# Fitting a helical minibinder to the KH-like domain of Der

An exposed β-sheet poses a mixed chemical problem: nonpolar side chains lie among polar and charged ones, and covering the former can strip water from the latter. The target here, the KH-like domain of the GTPase Der from *Pelodictyon phaeoclathratiforme*, presents such a surface to a 93-residue minibinder.

Target sequence: RKISTSVLNKFLEEALSHTHPSTKSGKELKIKYMTQINAAWPVFAFFCNDPLLVQANFRKFLENKLREHFSLEGVPISMRFMQK

Starting binder: SSEKEEKEAEEKVEEIIEEGDNYLDVLQEFIDEKRASARSERDEKIVKDSEKDKADIEKDFKDAVKGRELEKAEKELEKLDKDVSAVVAVPMQ

The two are predicted to dock like this:
Amino acid sequence: RKISTSVLNKFLEEALSHTHPSTKSGKELKIKYMTQINAAWPVFAFFCNDPLLVQANFRKFLENKLREHFSLEGVPISMRFMQK
Amino acid sequence: SSEKEEKEAEEKVEEIIEEGDNYLDVLQEFIDEKRASARSERDEKIVKDSEKDKADIEKDFKDAVKGRELEKAEKELEKLDKDVSAVVAVPMQ
């Protein structure tokens, strides 16, 4: 299943509209864009200002939102955070 | 207006080119990960082949979108998606 980049980025905007992820340094994490590549399973790539700012609680929050929105419960997926 | 439609088509082509560059960036991350985990001559050959495949894929995509025609760019982005996915899927030993 390939979810269009337009749909993914609408989801991203909605998921982050009232959530400001905290970071240990206090620097603001900004996720600018996401896309999907299908390998052995779906890979969701998130392009952000600094991947090192992504904390485990935020990653889990985003994973849960992604799985709920696209009905991916029990589906193996990969999430990668890349600097842009 | 037809001027508005041309502008919207050009904007879509620009978005397609940017998305293609993002696919290539993801492919490079996977290749870098494979390089870091390579433990054998077979693993090293997979990495070298993947780098060559990425260079070929990138050249083909960029050549194909030079004309900035929306329908062709859409087809080439779909092809790029498949090509990148195939390289990412190659398992390491």

Initially, the binder's first helix lays Asn22, Tyr23, Val26 and Phe30 across the sheet, while Asp25, Glu29 and Glu33 form salt bridges. Its third helix meets target Lys2 and the stretch from Ile37 to Ala39. Each round makes replacements in the running best. All structures and outcomes are computed predictions, untested by experiment.

## Round 1: E29D

What does E29D, which shortens an acidic side chain in the first helix, do?

Predicted affinity increases, and this design becomes the running best. Like the glutamate, Asp29 forms a salt bridge with target Arg80 and rests against Met82. Elsewhere, binder Val84 loses contact with target Ile37. These contacts do not explain the gain.

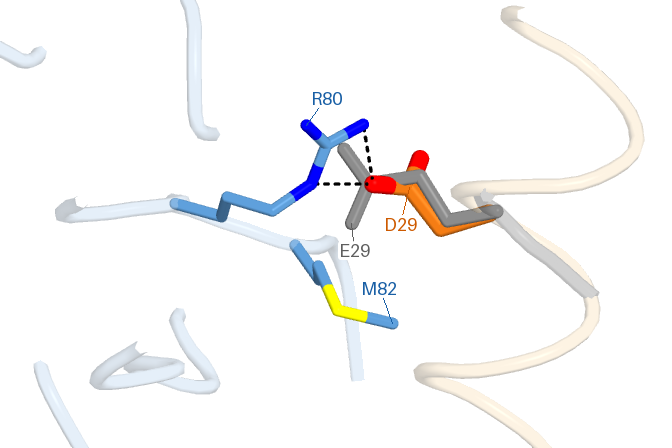
E29D beside target Arg80 and Met82, with the old side chain gray, the new one orange and target residues blue. Only one of the repeated predictions is pictured each time, with dashes for its possible hydrogen bonds; some don't hold up in repeat predictions, and the text doesn't count them.

## Round 2: N22E, Y23S, F30Q

How does the binder fare with N22E, Y23S and F30Q along its first helix?

Predicted affinity decreases sharply, and no reliable pose emerges. Previously, Asn22 lay against target Tyr33 and Phe47, Tyr23 covered target Thr35 and Ile37 and hydrogen-bonded to Lys2, and Phe30 met target Val43 and Arg80. Trading rings for polar groups probably sacrifices nonpolar packing, though no replacement can be blamed individually.

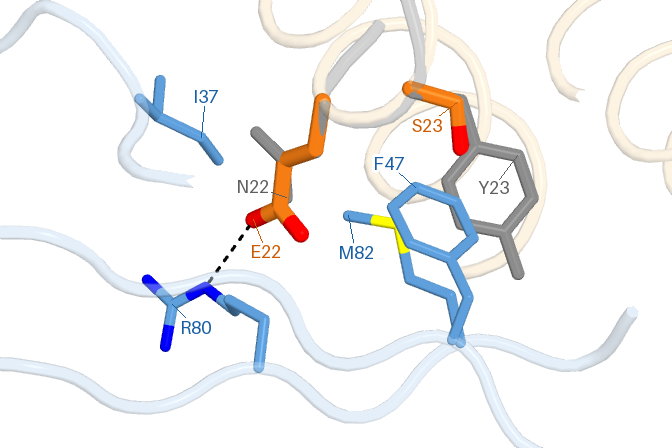
N22E and Y23S near target Ile37, Phe47, Arg80 and Met82, with the old binder laid onto the new pose.

## Round 3: Y23Q, D25Y

What if Y23Q removes one tyrosine while D25Y adds another nearby?

The result is a large decrease in predicted affinity. Tyr23 had engaged target Lys2, Thr35 and Ile37, and Asp25 had paired with target Lys84; the new contacts are uncertain. A ring two positions along a helix points in another direction, so it is unlikely to stand in for the original.

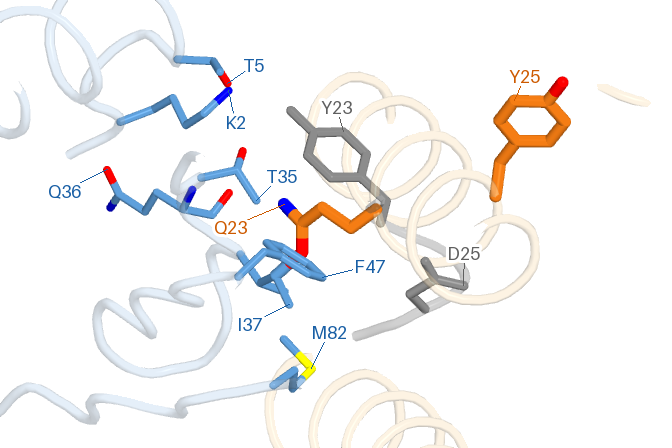
Y23Q and D25Y with target residues including Lys2, Thr35, Ile37 and Phe47.

## Round 4: D29Y

What follows when D29Y alone exchanges an acid for an aromatic ring?

Predicted affinity decreases steeply. Tyrosine cannot reproduce the salt bridge from Asp29 to target Arg80, and the binder can no longer be placed with confidence. The lost charge or added bulk may be costly in this particular sequence, but there are no dependable new contacts to settle it.

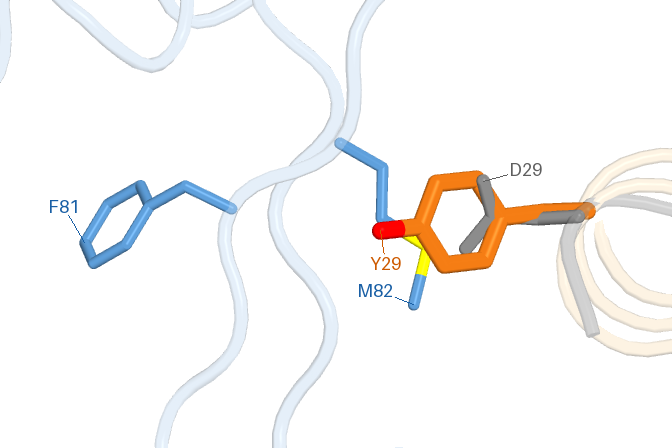
D29Y near target Phe81 and Met82, with the old binder overlaid on the new pose.

## Round 5: D25S, D81H, P91L

How do D25S in the first helix and D81H and P91L in the third affect the design?

Predicted affinity increases greatly, and all three are carried forward. Ser25 gives up the salt bridge to target Lys84 and only grazes Phe47 and Met82. His81 trades a salt bridge with target Lys2 for packing against it and a hydrogen bond to the backbone of Gln36. Binder Glu19 loses a hydrogen bond to target Thr35.

Binder position 91 makes no lasting target contact before or after, but neighbouring Met92 now settles against target Ala40, Trp41 and Val43. Removing proline may let the helix end fold more regularly, although the credit cannot be divided among the replacements.

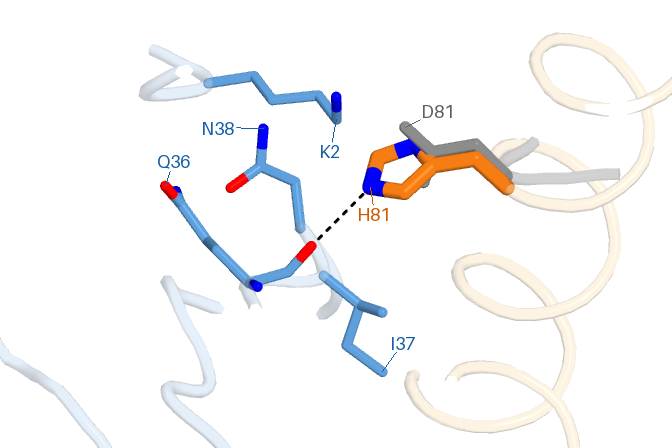
D81H with target Lys2, Gln36, Ile37 and Asn38.

## Round 6: E14D, E19R, M92R

What comes of combining E14D, E19R and M92R?

Predicted affinity decreases markedly, leaving no trustworthy pose. Binder Glu14 had no steady target contact, but Glu19 hydrogen-bonded to target Thr5, and Met92 covered the patch around target Trp41. Arginine plausibly suits that nonpolar patch poorly, though its effect is not isolated.

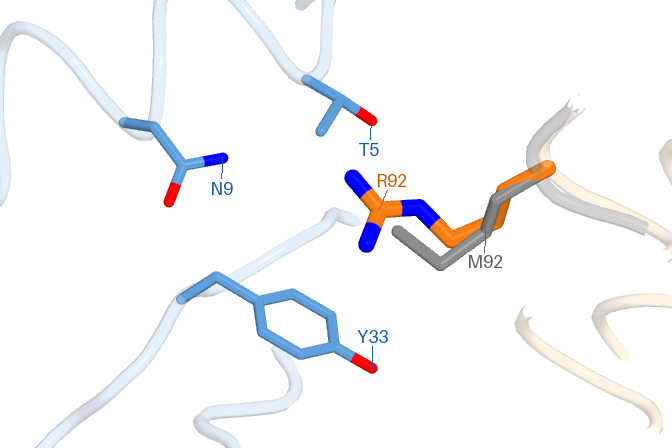
M92R near target Thr5, Asn9 and Tyr33, with the old binder superimposed on the new pose.

## Round 7: A36N, M92L

Which way do A36N and M92L move the prediction?

They decrease predicted affinity. Binder position 36 has no steady contact in either form. Leu92 keeps target Trp41 but misses Ala40 and Val43, and binder Asn22 loses a hydrogen bond to target Lys84. Branched leucine may lack methionine's reach, although asparagine could also weaken the first helix.

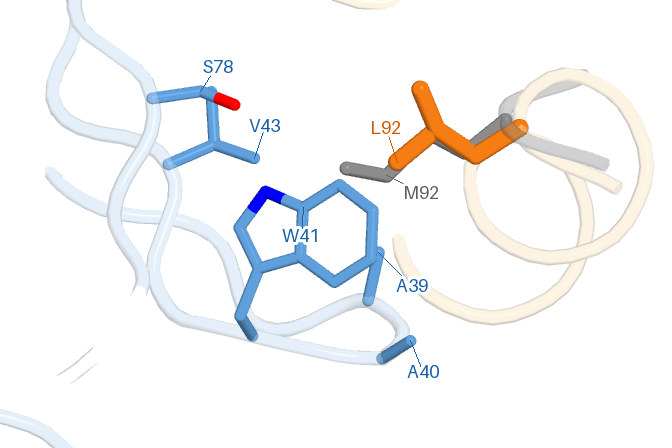
M92L with target Ala39, Ala40, Trp41, Val43 and Ser78.

## Round 8: S85I, V88F, M92H

What happens when S85I, V88F and M92H remodel one face of the third helix?

A large decrease in predicted affinity follows, with the binder's placement unresolved. Ser85 had hydrogen-bonded to the backbone of target Asn38, Val88 had touched target Ile37 and Ala39, and Met92 had covered the target's Trp41 patch. Losing the hydroxyl while adding bulk may keep this helix from seating.

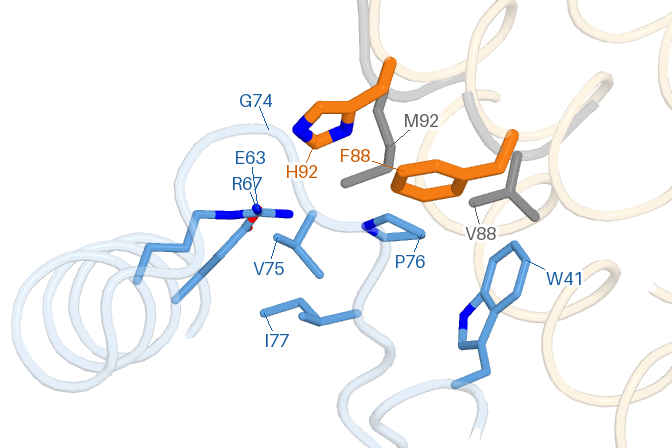
M92H and V88F near target residues including Trp41, Val75 and Pro76, with the old binder laid onto the new pose.

## Round 9: M92F

How does the single replacement M92F, near the binder's end, fare?

Predicted affinity decreases. Phe92 retains methionine's contacts with target Ala40, Trp41 and Val43 and adds Ala39, while binder Val26 gains target Phe47. The contacts alone do not account for the loss; perhaps a flexible chain fits this patch more comfortably than a rigid ring.

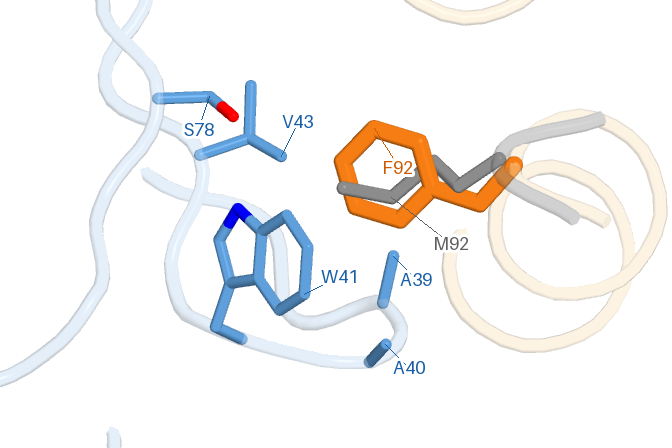
M92F with target Ala39, Ala40, Trp41, Val43 and Ser78.

## Round 10: E19A, N22K, F30D

What is the effect of redistributing charge through E19A, N22K and F30D?

Predicted affinity decreases greatly, and no convincing complex forms. Ala19 cannot keep the side-chain hydrogen bond to target Thr5. The other replacements put charges where the binder met target Tyr33, Phe47, Val43 and Arg80. Burying those charges could be costly, even with an arginine near the aspartate.

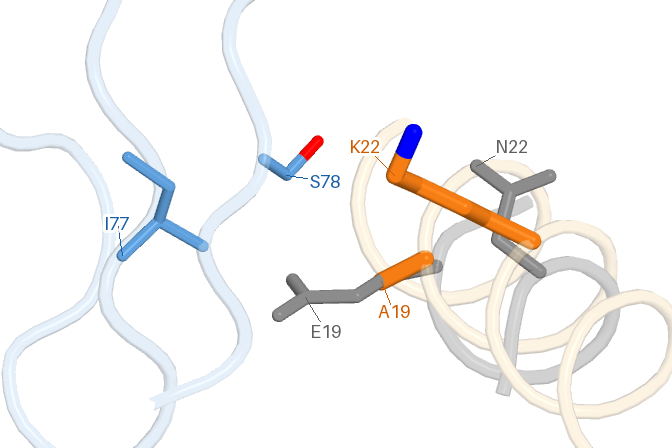
N22K and E19A near target Ile77 and Ser78, with the old binder overlaid on the new pose.

## Round 11: N22A, D29Y

What does pairing N22A with D29Y do to the running best?

Predicted affinity increases, and both replacements are kept. Ala22 still touches target Tyr33 and Phe47, without asparagine's hydrogen bond to Lys84. Tyr29 lies against target Arg80 and Met82, giving up the salt bridge. Binder Val26 gains target Phe47, while binder Val88 and Met92 lose target Ala39 and Ala40, respectively.

D29Y alone fared badly in round 4, so its effect appears to depend on context. Small, helix-favoring alanine may help accommodate the ring, but so might the replacements from round 5.

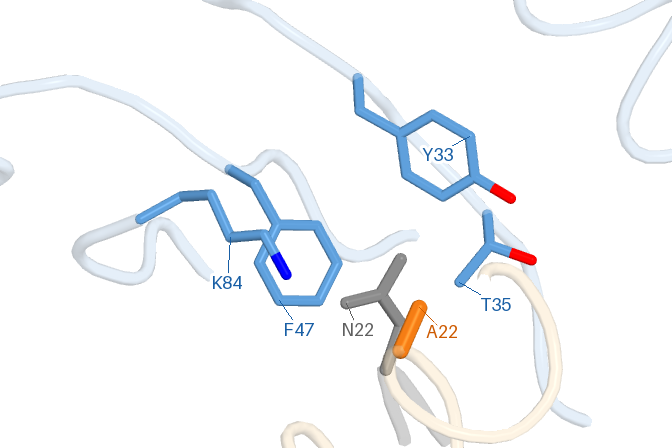
N22A with target Tyr33, Thr35, Phe47 and Lys84.

## Round 12: E19F, F30D, E33Q

Where do E19F, F30D and E33Q take the design?

They bring a steep decrease in predicted affinity and an uncertain pose. The replacements remove the carboxylates that bonded to target Thr5 and Arg80, along with the ring that covered Val43. Every variant lacking binder Phe30 has fared badly, which suggests that the ring matters, though it has never been changed alone.

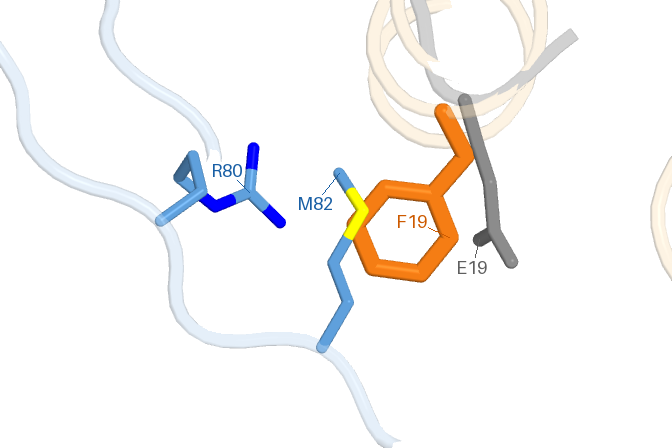
E19F near target Arg80 and Met82, with the old binder superimposed on the new pose.

## Round 13: H81T, A89E

How does the design respond to H81T and A89E in the third helix?

Its predicted affinity decreases sharply. Thr81 only brushes target Lys2 and lacks histidine's bond to the Gln36 backbone. Glu89 keeps target Ala39 and adds Ala40. Binder Tyr23 leaves target Thr35 and hydrogen-bonds to Lys2 and Gln36. Threonine's short reach, or a charge placed against alanines, could explain the loss.

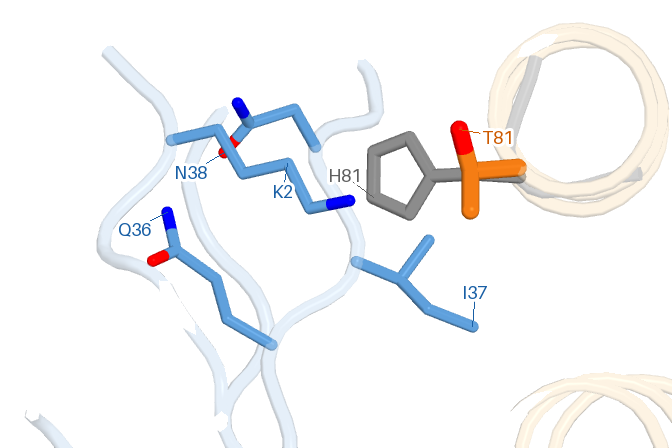
H81T with target Lys2, Gln36, Ile37 and Asn38.

## Round 14: H81R

What about H81R on its own?

Predicted affinity decreases. Arg81 still lies against target Lys2, but brings positive charges together and drops the hydrogen bond to the Gln36 backbone. These costs seem to outweigh a new salt bridge from binder Glu78 to target Lys2 and a hydrogen bond from binder Ser25 to target Lys84.

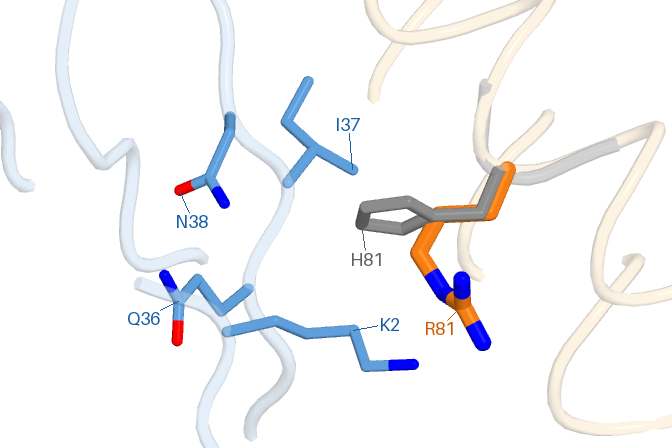
H81R with target Lys2, Gln36, Ile37 and Asn38.

## Round 15: S25A, Y29W

What results when S25A removes a hydroxyl and Y29W enlarges a ring?

There is a large decrease in predicted affinity. Ala25 still meets target Phe47, and Trp29 still meets target Arg80 and Met82. Despite some gains elsewhere, binder Ala22 loses target Phe47 and binder Tyr23 loses target Ile37. The bigger ring may nudge the helix off this central packing, but S25A could contribute too.

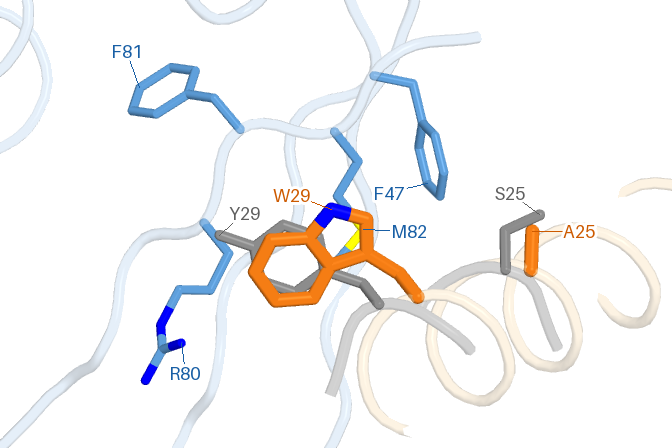
Y29W and S25A with target Phe47, Arg80, Phe81 and Met82.

## Round 16: Y23L, E33P, S85Y

How do Y23L, E33P and S85Y work out together?

Predicted affinity decreases heavily, with no dependable pose. Tyr23 had covered target Thr35 and Ile37, Glu33 had paired with target Arg80, and Ser85 had bonded to the backbone of target Asn38. Proline may distort the first helix, and tyrosine may crowd the space that serine occupied.

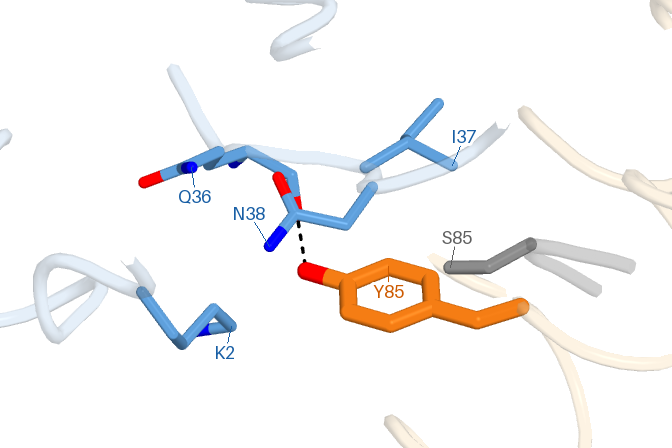
S85Y with target Lys2, Gln36, Ile37 and Asn38.

## Round 17: E19S, S85W

What if E19S shrinks one side chain while S85W enlarges another?

Predicted affinity decreases greatly, and the binder docks differently. Position 19 leaves target Thr5 to hydrogen-bond with Arg80, while binder position 85 moves from target Asn38 to Tyr33 and Lys84. The relocation suggests that the earlier arrangement cannot accommodate this pair, perhaps because tryptophan is too bulky.

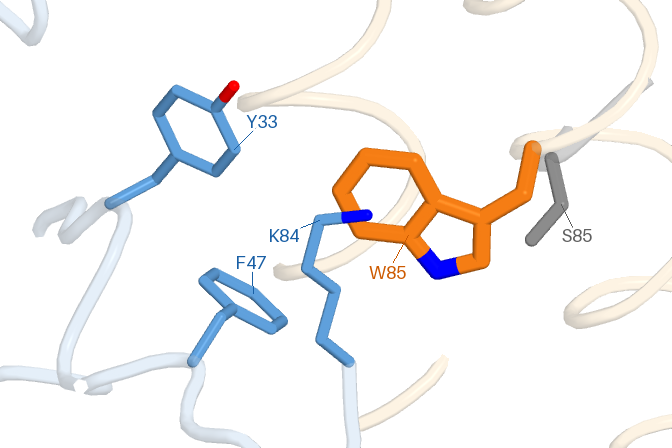
S85W near target Tyr33, Phe47 and Lys84, with the old binder laid onto the new pose.

## Round 18: E19Q, Y23S, M92L

What do E19Q, Y23S and M92L produce?

They produce a large decrease in predicted affinity, and the pose is unreliable. Gln19 could in principle still hydrogen-bond to target Thr5, but Ser23 has no ring to cover target Thr35 and Ile37. Leu92 may also fall short of target Val43, as in round 7. Their separate effects are unknown.

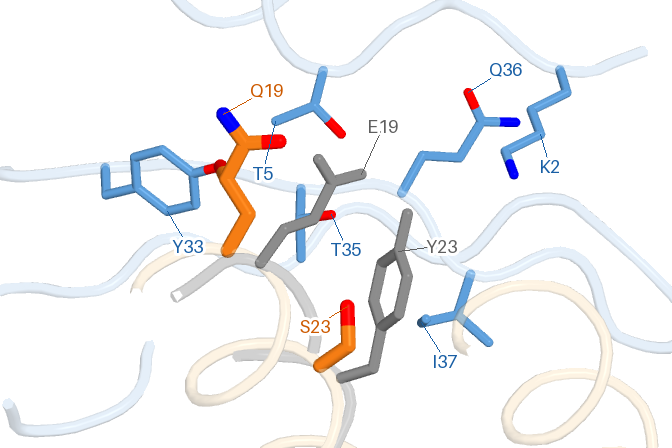
E19Q and Y23S with target residues including Thr5, Thr35 and Ile37.

## What this target wants from a binder

The overall best is the design from round 11, which differs from the start by N22A, D25S, E29Y, D81H and P91L. Its predicted affinity is far higher, and its interface is modelled with confidence.

Final binder: SSEKEEKEAEEKVEEIIEEGDAYLSVLQYFIDEKRASARSERDEKIVKDSEKDKADIEKDFKDAVKGRELEKAEKELEKLHKDVSAVVAVLMQ

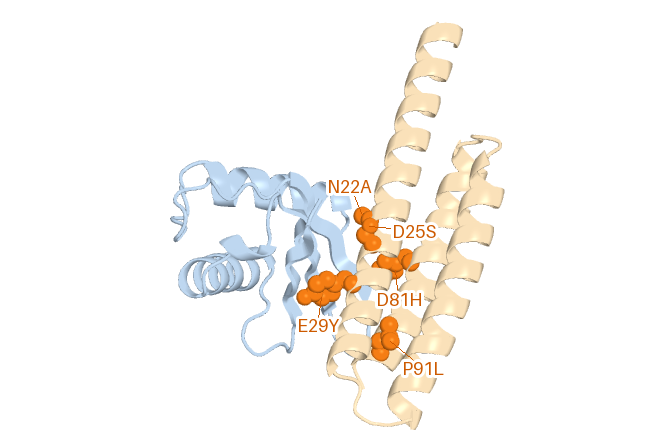
The whole final complex, with the target pale blue, the binder pale orange and side chains that differ from the start as orange spheres.

The predictions favor a largely nonpolar first-helix face. Small Ala22 and Ser25 sit by target Phe47, and binder Val26 spans target Ile37, Phe47 and Met82. Among the binder's rings, Tyr23 covers target Thr35 and Ile37, while Tyr29 and Phe30 lie against target Arg80, with Tyr29 favored only alongside the other retained replacements. At the edges, binder Glu19 and Glu33 bond to target Thr5 and Arg80, respectively.

On the third helix, they favor His81 and a small Ser85 for hydrogen bonds to the target backbone, compact Val84, Val88 and Ala89 against target Ile37 and Ala39, and flexible Met92 against target Trp41 and Val43.

They disfavor designs that lose the rings at binder positions 23 or 30, replace Glu19, enlarge Ser85, or carry tryptophan at 29, arginine or threonine at 81, or leucine or phenylalanine at 92. Most of these preferences come from grouped replacements; the cases against Arg81 and Phe92 are the ones tested alone.